# Tuning an antibody Fv against a DUF465 domain-containing protein

The target is a DUF465 domain-containing protein from Alphaproteobacteria.

Target sequence: MNAQHEMSHEEIARAKLEVLRREHRDLDEAIAALSEQSLTHSLTLQRLKKQKLALKDRISRLEDELTPDIIA

Starting Fv, with heavy (HC) and light (LC) chains each numbered sequentially: VH: QVQLQQSGPRLVRPSQTLSLTCAISGDSITTVGQGWSWIRQSPSRGLEWLGRTIKFSRYLNYYAVSVKSRITVNPDTSRNQFTLQLNSVTPEDTALYYCARSSLVSGVSEILDYWGQGTLVTVSS VL: QSALTQPASVSGSPGQSITISCTGTSSDIGDYDYVSWYQQHPDKAPKVLLYDVSKRPSGVSSRFSGSKSGNTASLTISGLQAEDQADYHCSSGEILRYTVFGGGTKLTVL

This is the structural model for those sequences.
Amino acid sequence: MNAQHEMSHEEIARAKLEVLRREHRDLDEAIAALSEQSLTHSLTLQRLKKQKLALKDRISRLEDELTPDIIA
Amino acid sequence: QVQLQQSGPRLVRPSQTLSLTCAISGDSITTVGQGWSWIRQSPSRGLEWLGRTIKFSRYLNYYAVSVKSRITVNPDTSRNQFTLQLNSVTPEDTALYYCARSSLVSGVSEILDYWGQGTLVTVSS
Amino acid sequence: QSALTQPASVSGSPGQSITISCTGTSSDIGDYDYVSWYQQHPDKAPKVLLYDVSKRPSGVSSRFSGSKSGNTASLTISGLQAEDQADYHCSSGEILRYTVFGGGTKLTVL
């Protein structure tokens, strides 16, 4: 973040995208670790997998916003 | 029974680092999926979540935006405890500090089901 | 200042029902069902009353119920008792993100 610079719409979107990508990686690590437990909580895994899917959709929409060539 | 016992100084001078410790009994800091948070409370701001460490394949850390540049939460697996470090404190950091456990019951939501006894920290010159 | 907005105080008489609101953004409340409520008596740490909007942990009275509509979550206490006089805090949070609290509500039982 540039304290001396107002962020453009594109800069705000890229910053948000990096946050979402981190969250997606963290969800992947959580799902993998919980799946390795001998007594996994299937409801917890289902909720995390649904959350990961929703997050992937948000990431894809934001990526499409930043790469108009895919849309055109 | 899960119990969280806090320790640390009660008076810290401005610009110094506030360090608090939360010792865990009846549970393990290494329990996969279990989160461990720091929260503070003041009359003017109410409850304020500061950060969390949580174990999966490794410890993941999350911090409130308001303190992100100054905070570190560290697990200590050998002593079954976790610590808060808050750098460059000011009088605005004066508060009652709590540690708490995030329950696994939801799997996604943070639910703080066990809390430490609280440590009143005064930041004063 | 607080990410979630609660009334500063509410009051009720024994036997009445009261409702405490908690309003936030779509990203904190509206899009998710991760609202929790905590009861805090003087000089004590908070105690969880509800999680995931409306679920009660074991040992919490069915007099406490919760709901959410849009960006507003609500805690309802029915059959109000003197022991219910306390501060009530809402929160919204995920274990793999941040957690935010409301400013708190002081409940007075008259």

All structures and binding effects here are computed, not measured.

## Variant 1

HC Val32Ile, HC Gln34Leu, HC Phe56Ile and HC Val105Asp go in together. Initially, HC Val32 rests on target Ala33 and Gln37, and HC Phe56 covers target Ala30, Ala33 and Leu34. The other two make no stable contact.

The takeaway for this set: predicted binding improves greatly, and it becomes the template for further substitutions.

HC Ile32 now meets target Leu34 and Gln37, while HC Ile56 shifts to target Glu29 and Ala30. HC Asp105 makes backbone hydrogen bonds with target Thr44 and Arg47, and HC Val108 picks up target Leu27 and Gln51. The isoleucines may fit the helix better, but no substitution can be credited alone.

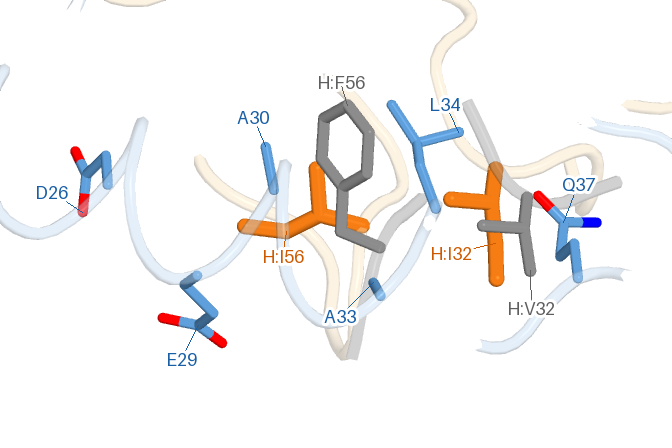
HC Phe56Ile and HC Val32Ile (old side chains gray, new orange) beside target Asp26, Glu29, Ala30, Ala33, Leu34 and Gln37 (blue). In every panel, a dashed line is a polar contact in that particular model; some don't hold up in repeat predictions, and the text doesn't count them.

## Variant 2

LC Thr99Ser trims a CDR-L3 residue that has no lasting contact with the target. Compared with the template, its predicted binding is worse, so the threonine stays.

The serine makes no contact either, leaving the loss unexplained by the interface.

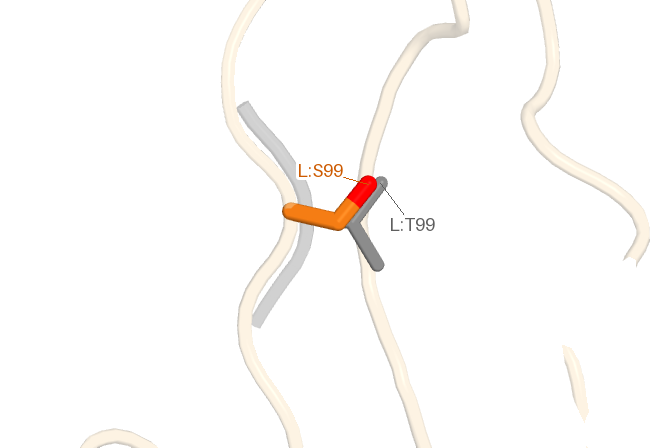
LC Thr99Ser, with no target residue near enough to show.

## Variant 3

HC Ser106Ile replaces a CDR-H3 serine that grazes target Arg47. Bearing this substitution, the Fv is predicted to bind less strongly, and the template stands.

The isoleucine finds no steady partner. Hydrogen bonds appear elsewhere, but HC Ile32 leaves target Leu34 and HC Val108 leaves target Leu27. The added bulk may disturb that hydrophobic packing.

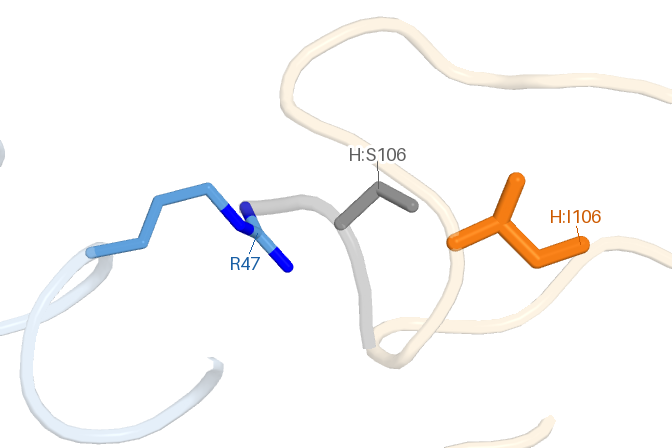
HC Ser106Ile beside target Arg47.

## Variant 4

This variant combines HC Tyr59Phe, HC Leu104Ile, HC Ser106Asp and LC Glu94Gly. HC Tyr59 has no stable contact, HC Leu104 skims target Ala30, Leu34, Thr44 and Leu48, and HC Ser106 brushes target Arg47. LC Glu94 sits near the like-charged target Glu23.

The combination appears to impair modelled binding severely and is dropped.

HC Ile104 settles against target Thr44, but the packing on target Leu27 and Leu34 is lost again, along with the backbone bond between HC Asp105 and target Arg47. Any relief from removing the charge repulsion seems outweighed.

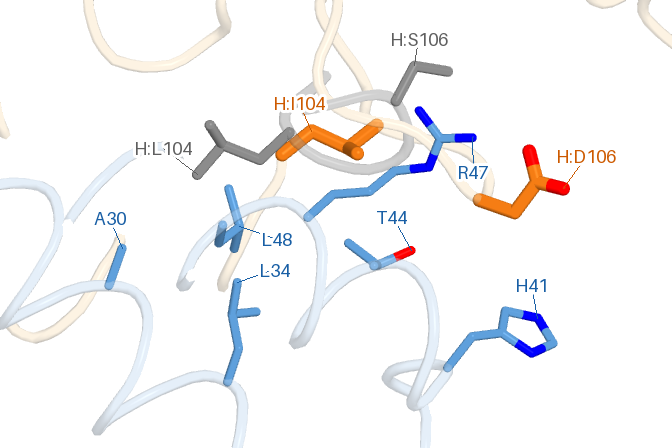
HC Leu104Ile and HC Ser106Asp with target Ala30, Leu34, His41, Thr44, Arg47 and Leu48.

## Variant 5

Next come HC Ile56Val, HC Arg58His, HC Leu104Ile and LC Leu96Tyr. HC Ile56 lies against target Glu29 and Ala30, and HC Arg58 forms a salt bridge with that glutamate. HC Leu104 makes only glancing contacts, while LC Leu96 rests on target Asp26 and Leu27.

The upshot: predicted binding deteriorates sharply, so none is kept.

LC Tyr96 reaches target Leu27, Ala30 and Leu48, but target Glu29 loses its salt bridge, its hydrogen bond from HC Ser57 and its packing. Histidine is shorter than arginine and mostly neutral, so a weakened hold on this glutamate is a plausible cause.

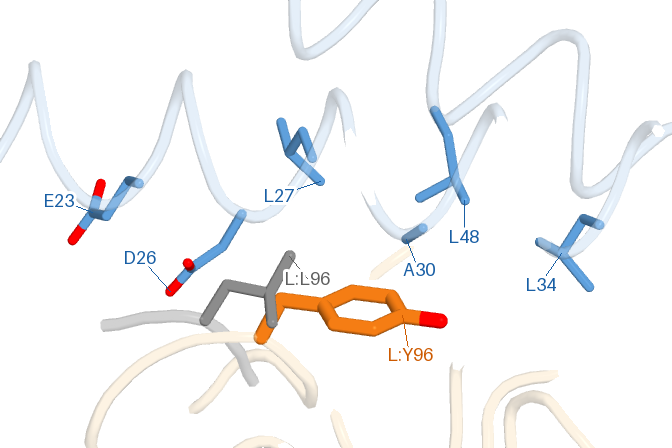
LC Leu96Tyr among target Glu23, Asp26, Leu27, Ala30, Leu34 and Leu48.

## Variant 6

HC Ile32Tyr joins LC Ser27Asp, LC Tyr34Ser and LC Leu96Val. In the template, HC Ile32 contacts target Leu34 and Gln37, LC Ser27 hydrogen-bonds to target Lys16, LC Tyr34 grazes target Gln51, and LC Leu96 covers target Asp26 and Leu27.

Set against the template, its computed binding is far worse, and it is discarded.

No reliable binding pose emerges. Crowding by the tyrosine or lost packing from the shorter valine could contribute, but both are guesses.

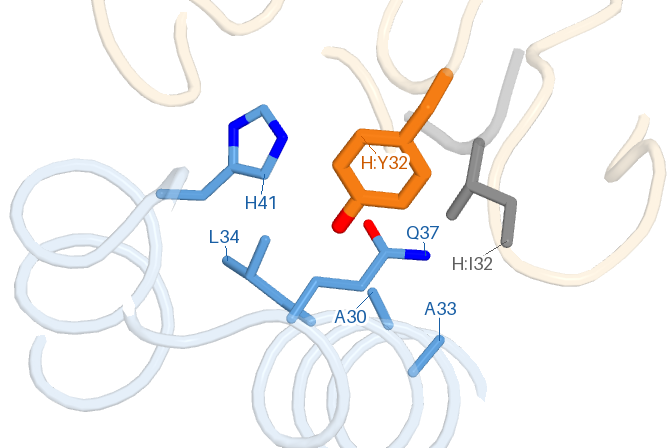
HC Ile32Tyr near target Ala30, Ala33, Leu34, Gln37 and His41.

## Variant 7

LC Arg97Asn replaces a CDR-L3 arginine that lies along target Val19 and Glu23 and forms a salt bridge with the latter. With this substitution, the Fv is predicted to bind more strongly and becomes the new template.

LC Asn97 hydrogen-bonds to target Arg22, which also trades a backbone bond with HC Asn61 for one with LC Leu96. Further away, LC Tyr32 gains a hydrogen bond to target Arg58. A small neutral amide probably accommodates target Arg22 better than another positive charge does, even at the cost of a salt bridge.

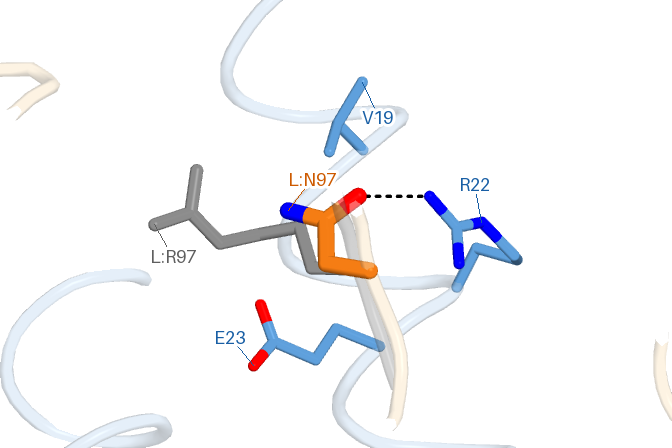
LC Arg97Asn with target Val19, Arg22 and Glu23.

## Variant 8

The substitutions are HC Ser57Gly, HC Arg58Leu, HC Gly107Asn and LC Leu96Thr. HC Ser57 and HC Arg58 both hold target Glu29, and HC Gly107 skims target Arg47, Leu48 and Gln51. LC Leu96 engages target Arg22, Asp26 and Leu27.

Together they appear to weaken predicted binding greatly, so the template is unchanged.

The Fv cannot be placed with confidence. Neither glycine nor leucine offers a polar side chain to target Glu29, which may be part of the reason.

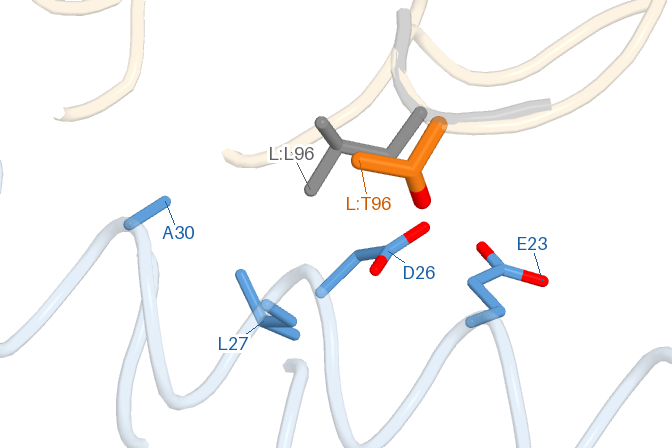
LC Leu96Thr overlaid on the template's pose, with target Glu23, Asp26, Leu27 and Ala30.

## Variant 9

Here HC Ser57Thr, HC Asp105Thr and HC Val108Ile accompany LC Leu96Asp. HC Ser57 bonds to target Glu29, HC Asp105 has backbone bonds with target Thr44 and Arg47, and HC Val108 sits against target Leu27 and Gln51. LC Leu96 lies over target Asp26 and Leu27.

The takeaway here: expected binding falls steeply, and the set is left behind.

There is no trustworthy pose to inspect. One suspect is LC Asp96, which would put a negative charge beside target Asp26 and remove hydrophobic cover from target Leu27.

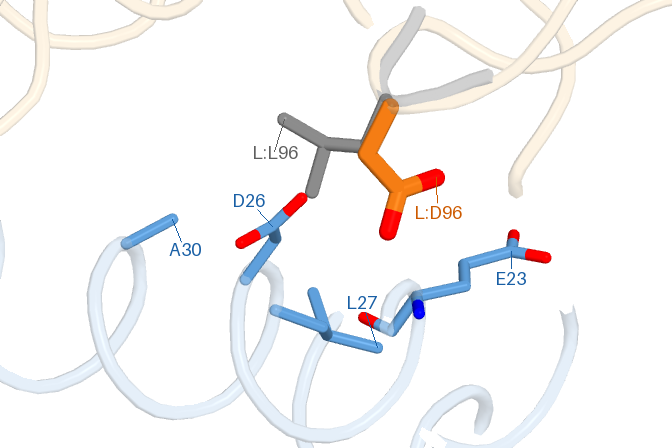
LC Leu96Asp overlaid on the template's pose, with target Glu23, Asp26, Leu27 and Ala30.

## Variant 10

LC Tyr32Asp swaps out a CDR-L1 tyrosine that leans on target Arg58 and hydrogen-bonds to it. Judged against the template, predicted binding is worse, so the tyrosine remains.

The aspartate forms salt bridges with target Arg58 and Arg61, yet the HC loses packing at target Glu29, Ala33 and Leu48. The new charge pairing may draw the Fv away from its better overall fit.

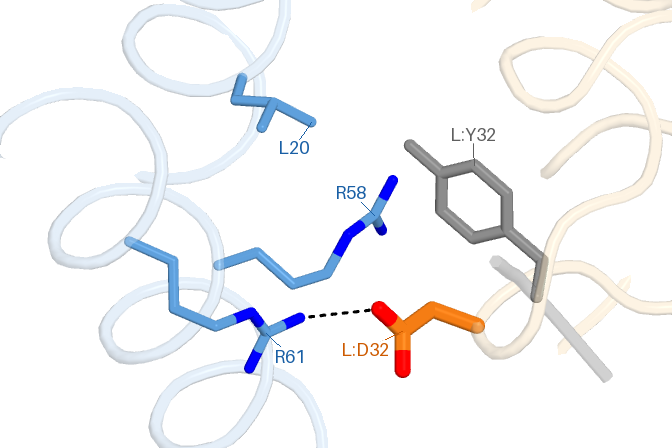
LC Tyr32Asp with target Leu20, Arg58 and Arg61.

## Variant 11

HC Asp105Ile changes the residue that makes backbone hydrogen bonds with target Thr44 and Arg47. Carrying it, the Fv is expected to bind about as strongly as before, and the template keeps its aspartate.

HC Ile105 retains the backbone bond to target Thr44, though not the one to target Arg47. This suggests the negative charge itself matters little here.

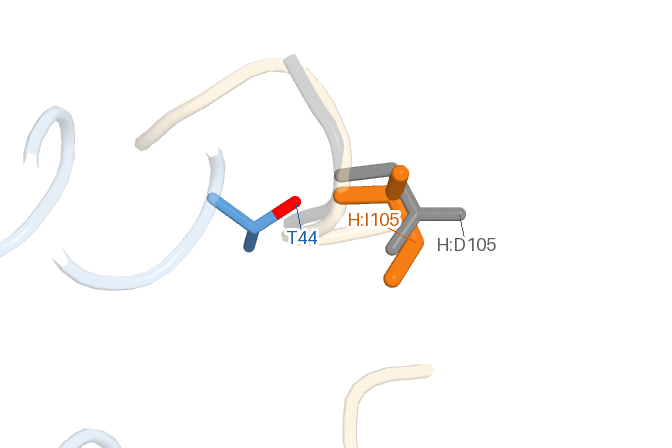
HC Asp105Ile beside target Thr44.

## Variant 12

This one carries HC Ile56Val, HC Arg58Ser, LC Ser27Tyr and LC Leu96Ala. The original HC residues both engage target Glu29, LC Ser27 bonds to target Lys16, and LC Leu96 covers target Asp26 and Leu27.

These substitutions appear to damage computed binding badly and are not adopted.

The pose is too uncertain to read. Shortening three side chains that face the same helix plausibly removes both packing and charge pairing.

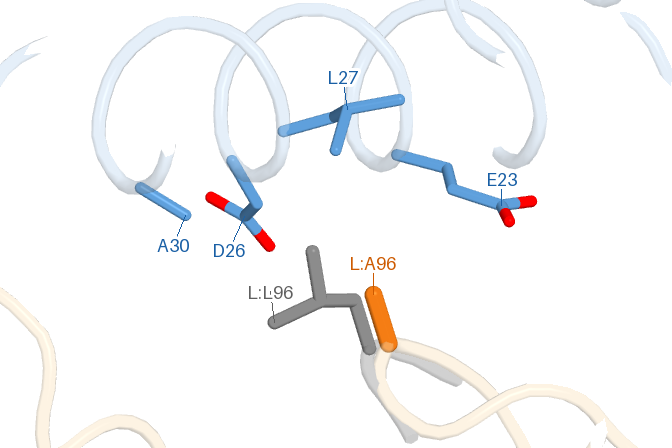
LC Leu96Ala overlaid on the template's pose, with target Glu23, Asp26, Leu27 and Ala30.

## Variant 13

HC Ile32Met, HC Leu60Phe, HC Asp105Pro and HC Ser106Arg arrive together. HC Ile32 spans target Ala33, Leu34 and Gln37, and HC Leu60 touches target Asp26. HC Asp105 bonds to target Thr44 and Arg47, and HC Ser106 just reaches that arginine.

In short, predicted binding deteriorates greatly, and the template stays.

No dependable pose is found. Proline could distort the CDR-H3 backbone, and the new arginine could repel target Arg47, but neither is tested alone.

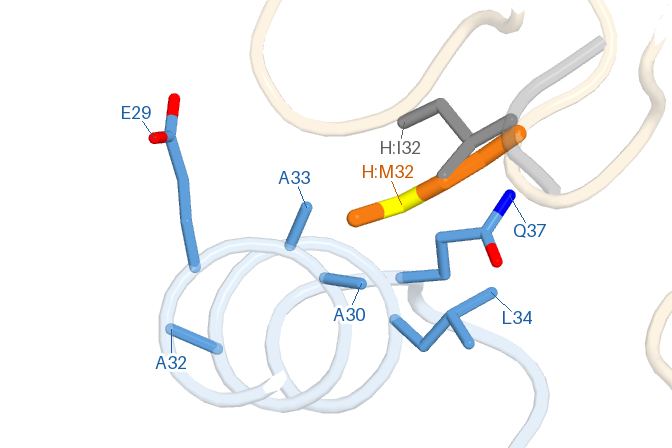
HC Ile32Met overlaid on the template's pose, with target Glu29, Ala30, Ala32, Ala33, Leu34 and Gln37.

## Variant 14

HC Ile32Val, HC Leu34Gln and HC Ile56Phe restore starting residues, alongside LC Tyr34Asp. The isoleucines line the target from Glu29 to Gln37, HC Leu34 has no stable contact, and LC Tyr34 brushes target Gln51.

Weighed against the template, modelled binding is far worse, so the variant is set aside.

HC Val32 and HC Phe56 resume their original contacts, while HC Asp105 loses its backbone bonds. This hints that CDR-H1 and CDR-H2 help seat CDR-H3, although LC Asp34, which finds no target partner, may also be responsible.

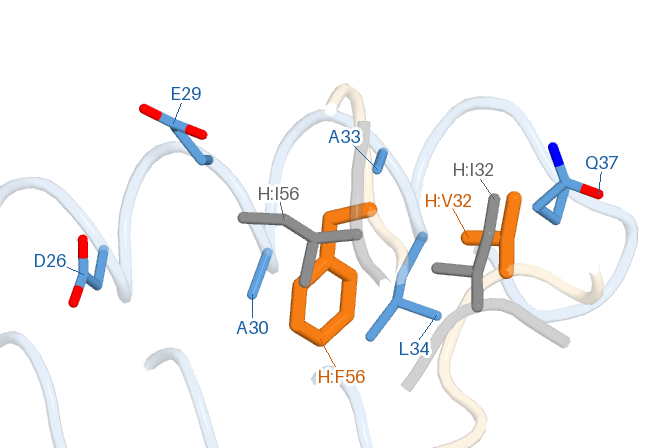
HC Ile56Phe and HC Ile32Val with target Asp26, Glu29, Ala30, Ala33, Leu34 and Gln37.

## Variant 15

HC Leu104Gly removes a CDR-H3 side chain that nestles against target Leu48. Bearing this substitution, the Fv is predicted to bind far less strongly, so the leucine is retained.

The Fv adopts a different pose, in which HC Gly104 makes a backbone bond with target Arg47. Glycine probably costs a hydrophobic anchor and loosens the loop.

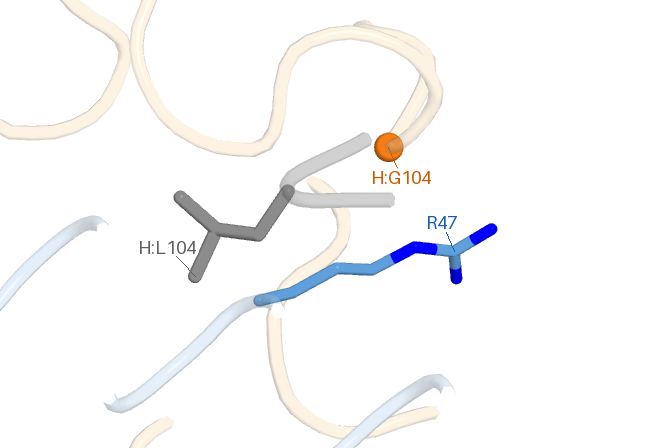
HC Leu104Gly beside target Arg47, with the template overlaid on the new pose.

## What the predictions favor

The best design is variant 7, carrying HC Val32Ile, HC Gln34Leu, HC Phe56Ile, HC Val105Asp and LC Arg97Asn. Its predicted binding is far better than that of the starting Fv, with moderate confidence in the modelled interface.

Final sequence: VH: QVQLQQSGPRLVRPSQTLSLTCAISGDSITTIGLGWSWIRQSPSRGLEWLGRTIKISRYLNYYAVSVKSRITVNPDTSRNQFTLQLNSVTPEDTALYYCARSSLDSGVSEILDYWGQGTLVTVSS VL: QSALTQPASVSGSPGQSITISCTGTSSDIGDYDYVSWYQQHPDKAPKVLLYDVSKRPSGVSSRFSGSKSGNTASLTISGLQAEDQADYHCSSGEILNYTVFGGGTKLTVL

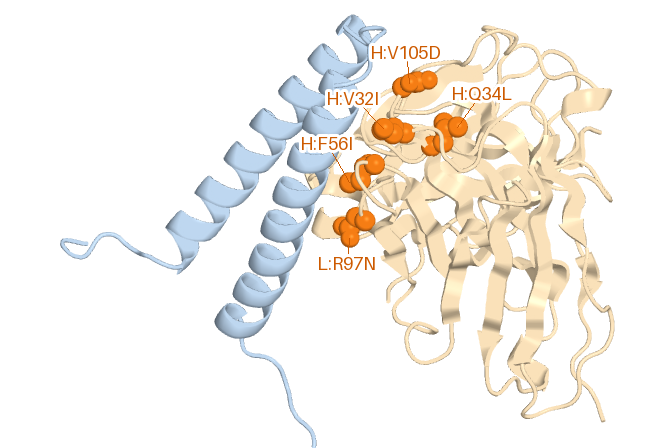
The final complex, with the target pale blue, the Fv pale orange and side chains that differ from the start as orange spheres.

The predictions favor aliphatic side chains along the target's helices: HC Ile32 at target Ala33 and Leu34, HC Ile56 at target Ala30, HC Leu104 at target Leu48, and HC Val108 and LC Leu96 around target Leu27. Of these, only HC Leu104 is tested alone. Every variant replacing LC Leu96 fares far worse, but always with other substitutions present.

Among polar contacts, they favor keeping HC Ser57 and a positive HC Arg58 at target Glu29, a neutral LC Asn97 at target Arg22, and an aromatic LC Tyr32 at target Arg58. HC position 105 accepts either aspartate or isoleucine.

They argue against glycine at HC 104, a bulkier residue at HC 106, and serine at LC 99. They also discourage chasing salt bridges for their own sake: giving one up at LC 97 improves predicted binding, whereas adding them at LC 32 comes with lost packing and a worse prediction.